# A helical minibinder against the toxin CcdB

Our starting design was an 89-residue minibinder that sat against CcdB, a toxin from Enterobacterales, touching mostly its loops.

The target: MNQGTIFRRPDNPDYPYFVIAQSEPLESLNTRVIIPFVRWRPALPGMSKINPIVVIGDEKYILMTHLIQTVYLHELNEEDIHSYRAELRDTLVNAVDFLVTGS

The starting binder: GTEEMRRIIRGLKRFLTERFPDDERAQEFIENAFSTLEEGVDDDLDFDDFYFNIIVVLQQLNAIVPSPEVQALIEQIKAKREAYRAANS

Co-folded model of the target and the binder:
Amino acid sequence: MNQGTIFRRPDNPDYPYFVIAQSEPLESLNTRVIIPFVRWRPALPGMSKINPIVVIGDEKYILMTHLIQTVYLHELNEEDIHSYRAELRDTLVNAVDFLVTGS
Amino acid sequence: GTEEMRRIIRGLKRFLTERFPDDERAQEFIENAFSTLEEGVDDDLDFDDFYFNIIVVLQQLNAIVPSPEVQALIEQIKAKREAYRAANS
Repeated sequence: MNQGTIFRRPDNPDYPYFVIAQSEPLESLNTRVIIPFVRWRPALPGMSKINPIVVIGDEKYILMTHLIQTVYLHELNEEDIHSYRAELRDTLVNAVDFLVTGS
Repeated sequence: GTEEMRRIIRGLKRFLTERFPDDERAQEFIENAFSTLEEGVDDDLDFDDFYFNIIVVLQQLNAIVPSPEVQALIEQIKAKREAYRAANS
């Protein structure tokens, strides 16, 4: 369950996906840092630095970096993995860096 | 309908604008976010999604300028959304 692994939440239409933001050197921890997505909507404002747009399954989603949370590994189910998006590393790091430092 | 949604947006905008009178970051976010919310109101927008859009905006504002009043609004809008769901289930 590496950084950039996107999970689906089939029972949560408000936050239908989340992504693992935690780096691989910390894989021995029994916790994972995750960030949820909301579906993009024209009524939602763009906050591009901490809330970048990510395409999942041909639809636009907004990374809700300010709703970052920690879960235990046992709460993560491999059956719920949608995709592995290693190319999101810079997007995740930049969003979290801006959340933490403001730059 | 859409008139009620616009009234809610404008009322929230007014309240929040008065709450952060000297905070330029808050003022800029409120103006932009609530303008975008209002532009997104149409006949196809159902109240469940409408309330969720407001919750998202209030959570973004609370991340910029943490406030017990904004947190209380988030809880109030969540409660209105749950009441709507119960009435339309």

The binder's third helix supplied most contacts: Phe52 lay against target Asp14, Tyr15, Val38 and Arg41, while Asn53 and Gln60 hydrogen-bonded to target Arg41 and Asn51. Helix 2 rested on target Ala43 and Pro45, and two arginines in helix 4 paired with target Asp14.

Every structure here, and every substitution's effect, was computed rather than measured. Each step began from the best design so far, and only improvements were carried forward.

## Ala33 to His

With Ala33 to His, the binder was predicted to hold the target about as firmly. Alanine in helix 2 had rested on target Pro45; the larger histidine only grazed it, so alanine stayed.

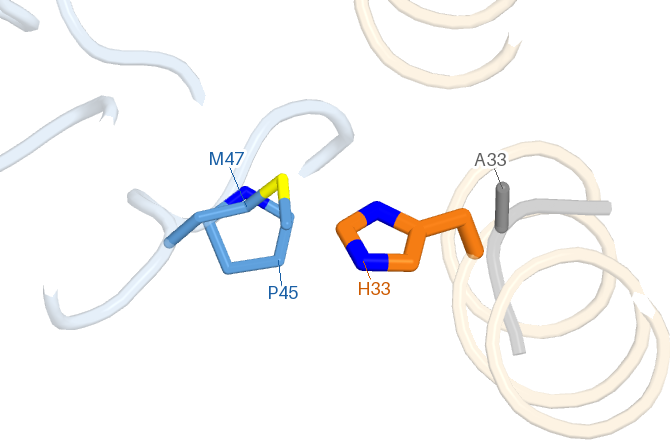
Binder Ala33 to His, with the old side chain gray, the new one orange, and target Pro45 and Met47 blue. These views use one predicted model apiece and draw its polar contacts as dashes; some don't hold up in repeat predictions, and the text doesn't count them.

## Asn32 to Tyr and Thr36 to Lys

For the variant with Asn32 to Tyr and Thr36 to Lys, binding was expected to be stronger. Asparagine had lacked a steady partner, whereas tyrosine lay against target Pro45, and aromatic rings often suit proline. Lysine traded threonine's packing on target Ala43 for light touches along Pro42 to Leu44. Both were kept, with their shares of the credit unknown.

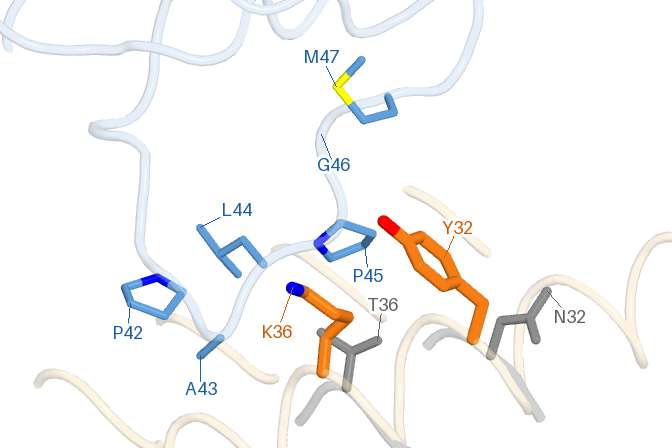
Binder Asn32 to Tyr and Thr36 to Lys, beside target Pro42 through Met47.

## Asp49 to Glu

When Asp49 to Glu was introduced, predicted binding was essentially unchanged. Either acid, here in helix 3, formed a salt bridge with target Arg41, so extra length apparently added nothing. Aspartate remained.

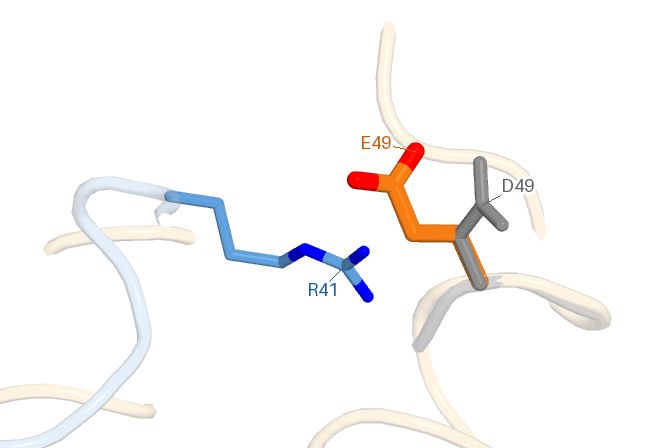
Binder Asp49 to Glu, beside target Arg41.

## Lys36 to Val and Val56 to Thr

With Lys36 to Val and Val56 to Thr, the modelled binder held the target less firmly. Yet valine packed more closely than lysine along target Ala43 to Pro45, and threonine retained target Leu44 while adding Met64. A hydroxyl among those greasy side chains may have been costly, though neither substitution was tested alone.

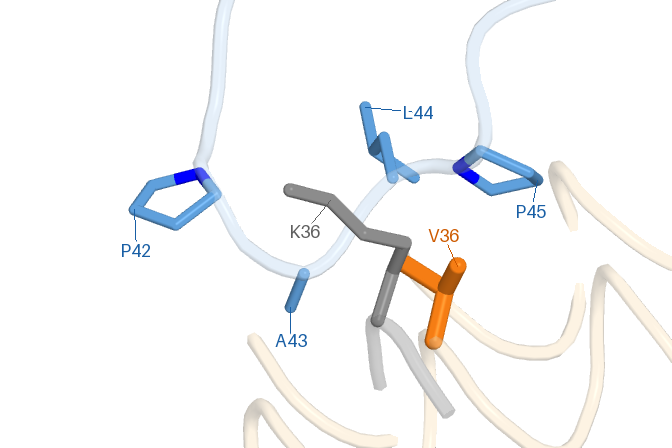
Binder Lys36 to Val, beside target Pro42 through Pro45.

## Val56 to Met and Arg81 to Asn

For Val56 to Met with Arg81 to Asn, expected binding was far weaker. No reliable bound arrangement emerged, so we had no new contacts to inspect. Methionine may have crowded valine's place against target Leu44, and asparagine lacked the charge for arginine's salt bridge to target Asp14.

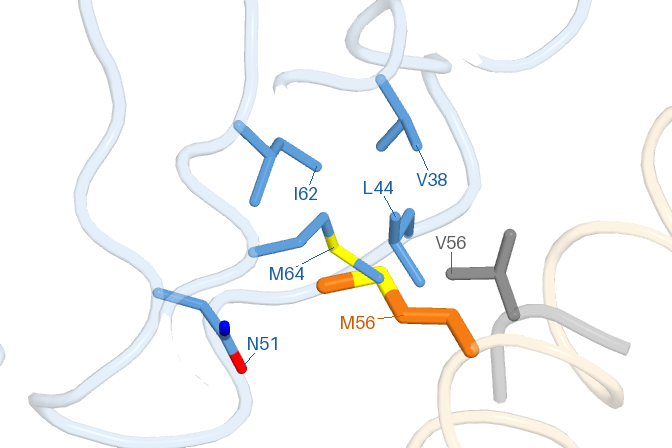
Binder Val56 to Met, with target Val38, Leu44 and Met64.

## Phe52 to Ser

When Phe52 to Ser was introduced, predicted binding was greatly weakened, and the binder could no longer be placed with confidence. The ring had covered target Asp14, Tyr15 and Val38. Small, polar serine presumably could not replace that broad surface, suggesting that phenylalanine was an anchor.

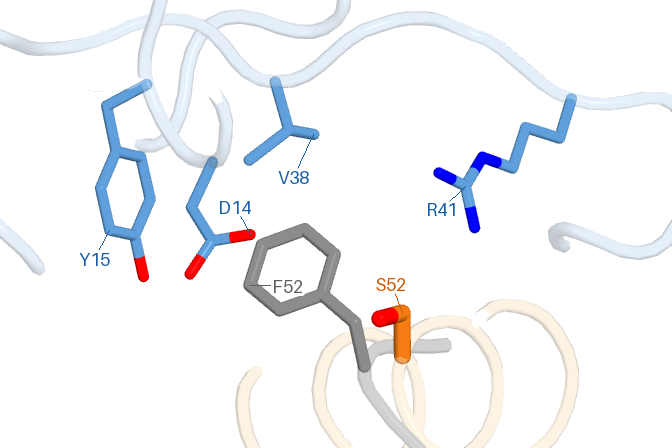
Binder Phe52 to Ser, with target Asp14, Tyr15, Val38 and Arg41.

## Gln59 to Thr

With Gln59 to Thr, the binder was predicted to hold on more firmly. Glutamine had only brushed target Tyr15, His66 and Leu67. Threonine hydrogen-bonded to that histidine, and neighbouring binder Gln60 gained packing against target Met47. A shorter, less flexible side chain plausibly held its polar group in a better place. Threonine was carried forward.

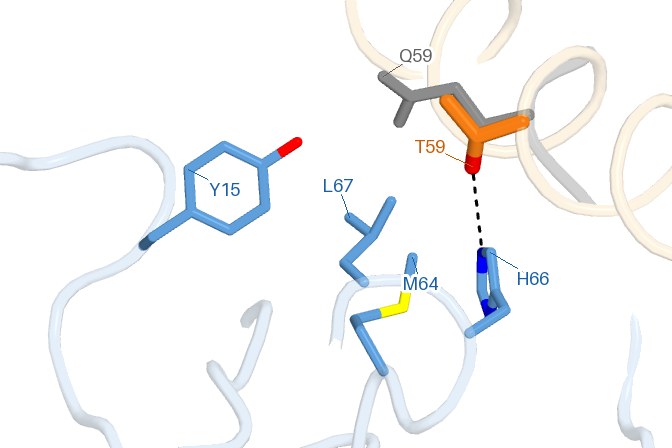
Binder Gln59 to Thr, near target Tyr15, His66 and Leu67.

## Asn53 to Asp

For the Asn53 to Asp variant, expected binding was stronger than for the best design so far. A hydrogen bond to target Arg41 became a salt bridge, while contact with target Leu44 survived. The shape hardly changed, so the added negative charge was the likely benefit, although nearby packing also shifted. Aspartate was kept.

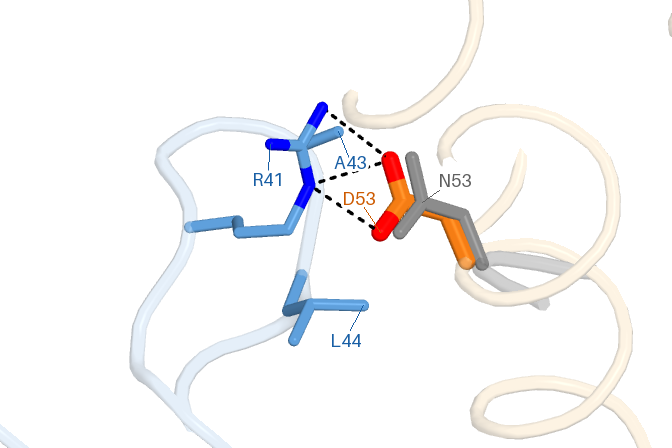
Binder Asn53 to Asp, beside target Arg41, Ala43 and Leu44.

## Val57 to Trp

When Val57 to Trp went in, modelled binding fell sharply. Valine had rested on target Pro45; tryptophan also reached Met47 and hydrogen-bonded to the Ala43 backbone. But binder Phe29 and Tyr32 both lost target Pro45, and Phe29 lost Met47 too. The bulky ring apparently gained its contacts by displacing its neighbours.

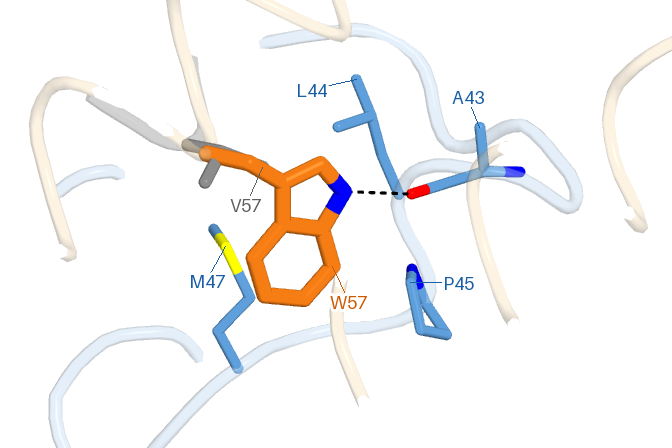
Binder Val57 to Trp, beside target Ala43, Pro45 and Met47.

## Asp49 to Asn and Gln60 to His

With Asp49 to Asn and Gln60 to His, the predicted hold was far less firm. Asparagine still touched target Arg41, without the salt bridge. Histidine preserved glutamine's contacts with target Met47 and Asn51, but binder Val56 lost target Met64, and binder Thr59 lost its bond to target His66. Either substitution could have been responsible.

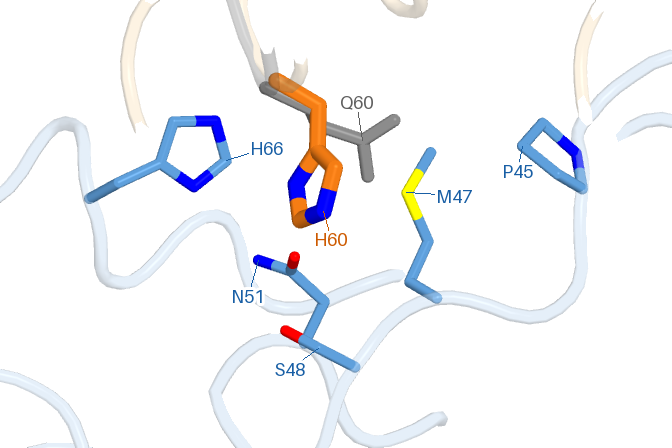
Binder Gln60 to His, near target Met47, Asn51 and His66.

## Leu37 to Gln and Asp53 to Ile

For Leu37 to Gln with Asp53 to Ile, binding was expected to be much weaker. Binder position 37, in helix 2, only skimmed target Ala43 either way. Isoleucine packed against target Arg41, Ala43 and Leu44 but gave up aspartate's salt bridge, a plausible cost. Binder Lys36 also lost a hydrogen bond it had by then formed to the target's Pro42 backbone.

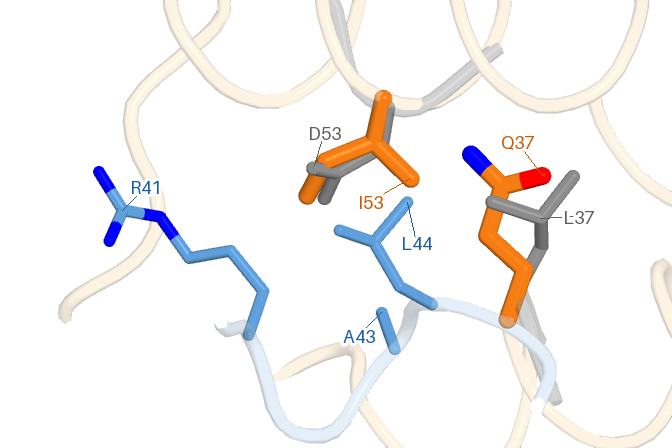
Binder Leu37 to Gln and Asp53 to Ile, with target Arg41, Ala43 and Leu44.

## Phe29 to Leu and Thr59 to Asn

When Phe29 to Leu and Thr59 to Asn were introduced, predicted binding dropped steeply. Phenylalanine in helix 2 had covered target Pro45 and Met47; leucine scarcely reached the methionine. Asparagine lost threonine's hydrogen bond to target His66, merely brushing it and Met64. Two separate patches seemed to loosen at once.

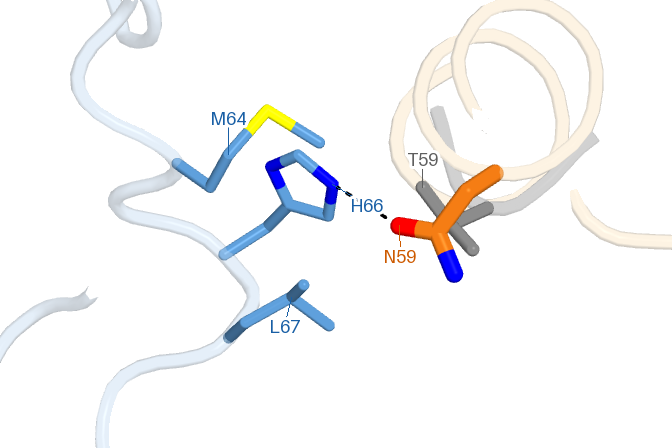
Binder Thr59 to Asn, near target Met64, His66 and Leu67.

## Leu37 to Met and Asp53 to Ile

With Leu37 to Met and Asp53 to Ile, the modelled binder held less firmly. Again the salt bridge from position 53 to target Arg41 disappeared, as did binder Lys36's backbone bond. Methionine, like leucine, only grazed target Ala43. The setback was smaller than with glutamine, perhaps because methionine better preserved leucine's hydrophobic character.

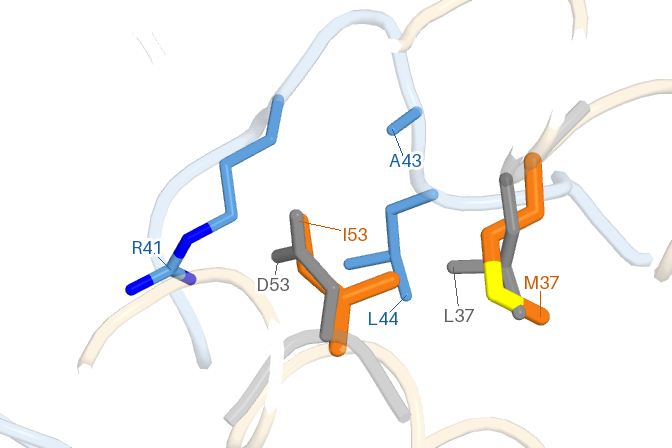
Binder Leu37 to Met and Asp53 to Ile, with target Arg41, Ala43 and Leu44.

## Lys36 to Arg and Leu45 to His

For Lys36 to Arg with Leu45 to His, expected binding was weaker. Arginine kept lysine's bond to the target's Pro42 backbone and added one to Leu44, though it lost packing on Ala43. Histidine, in a binder loop, turned a faint touch on target Arg41 into a hydrogen bond. These contacts did not readily explain the decline.

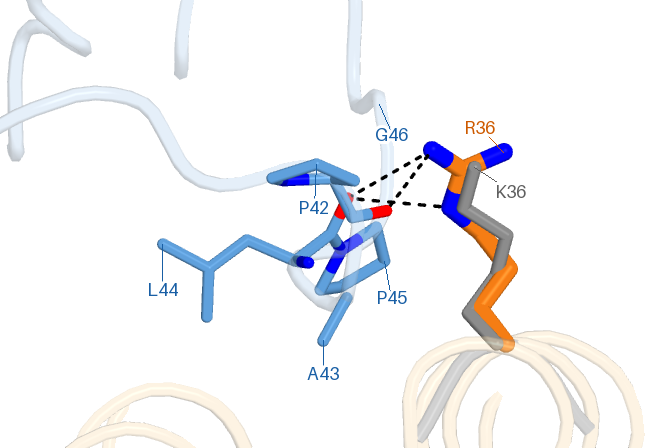
Binder Lys36 to Arg, beside target Pro42 through Gly46.

## Gln60 to Phe and Ile64 to Met

When Gln60 to Phe and Ile64 to Met went in, computed binding weakened. Phenylalanine spread across target Pro45, Met47, Asn51, Met64 and His66 but could not make glutamine's hydrogen bond to Asn51. The new methionine lost isoleucine's light touch on target Met47, and binder Val56 lost target Met64. Broader packing apparently did not repay those losses.

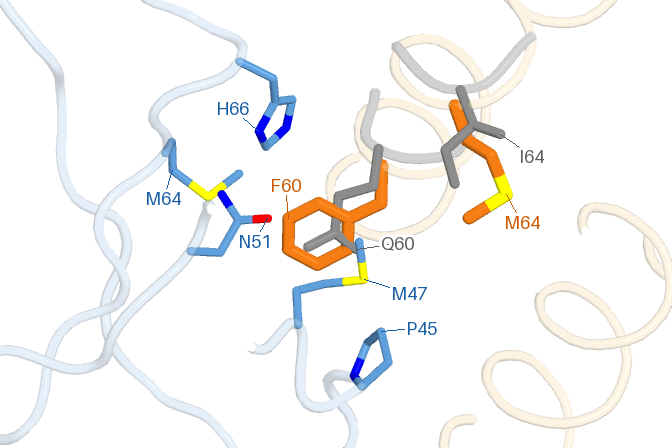
Binder Gln60 to Phe and Ile64 to Met, near target Met47, Asn51 and His66.

## Asp49 to Ile and Ala63 to Tyr

With Asp49 to Ile and Ala63 to Tyr, the binder was predicted to hold more firmly. Alanine in helix 3 had touched only target His66. Tyrosine also reached target Ile50 and Leu99 and hydrogen-bonded to the Phe98 backbone, a setting suited to a ring with a polar tip. Isoleucine kept packing against target Arg41 without aspartate's salt bridge, so that bridge was dispensable here. Both were kept, though their effects could not be separated.

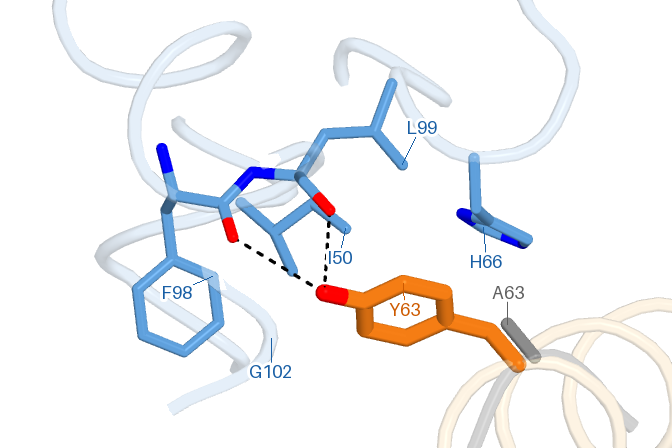
Binder Ala63 to Tyr, among target Ile50, His66, Phe98 and Leu99.

## Lys36 to Leu and Asp53 to Asn

For Lys36 to Leu with Asp53 to Asn, binding was expected to be weaker. Leucine retained target Ala43 and Pro45 but lost Leu44 and the Pro42 backbone bond. Asparagine retained target Leu44 but lost the Arg41 salt bridge, reversing an earlier gain and probably contributing to the decline.

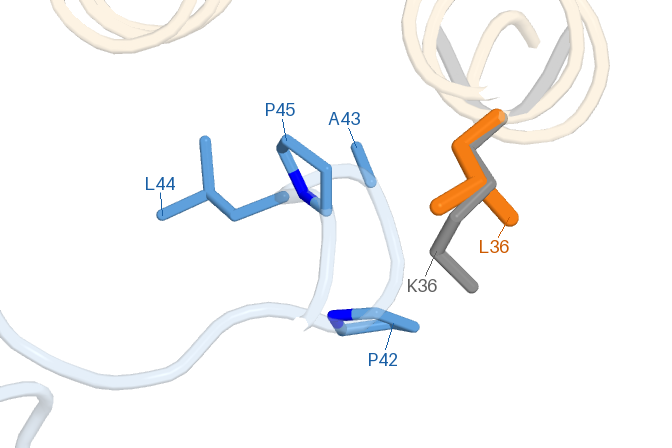
Binder Lys36 to Leu, beside target Pro42 through Pro45.

## What CcdB wanted from a binder

The best design overall carried Tyr32, Lys36, Ile49, Asp53, Thr59 and Tyr63, and its predicted binding was far stronger than the starting design's.

Its sequence: GTEEMRRIIRGLKRFLTERFPDDERAQEFIEYAFSKLEEGVDDDLDFDIFYFDIIVVLTQLNYIVPSPEVQALIEQIKAKREAYRAANS

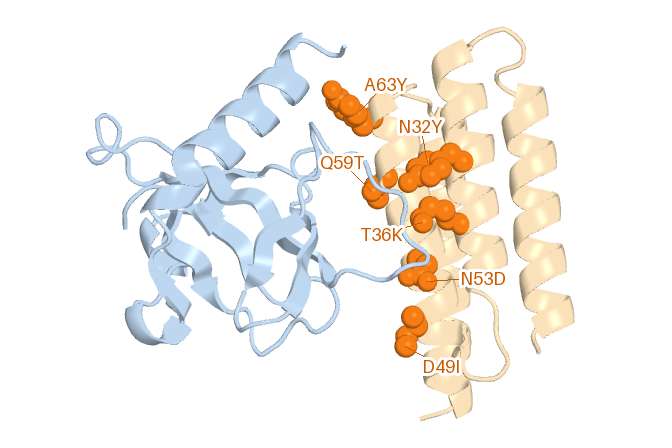
The final complex, with the target pale blue, the binder pale orange and the substituted side chains as orange spheres.

So what did the predictions favor? Single substitutions gave the clearest lessons: an aromatic ring at binder position 52 against target Tyr15 and Val38, an acid at 53 facing target Arg41, threonine at 59 bonding to target His66, and a compact hydrophobic residue at 57 against target Pro45.

Paired substitutions more tentatively favored aromatics at 29 and 32 around that proline, lysine at 36 along the target's backbone, valine at 56, glutamine at 60 for target Asn51, tyrosine at 63 reaching target Phe98 and Leu99, and arginine at 81 opposite target Asp14.

The predictions argued against shrinking the ring at 52, neutralizing 53, or adding bulk at 57, and possibly at 56 and 60. They favored new contacts that left the neighbouring ones intact.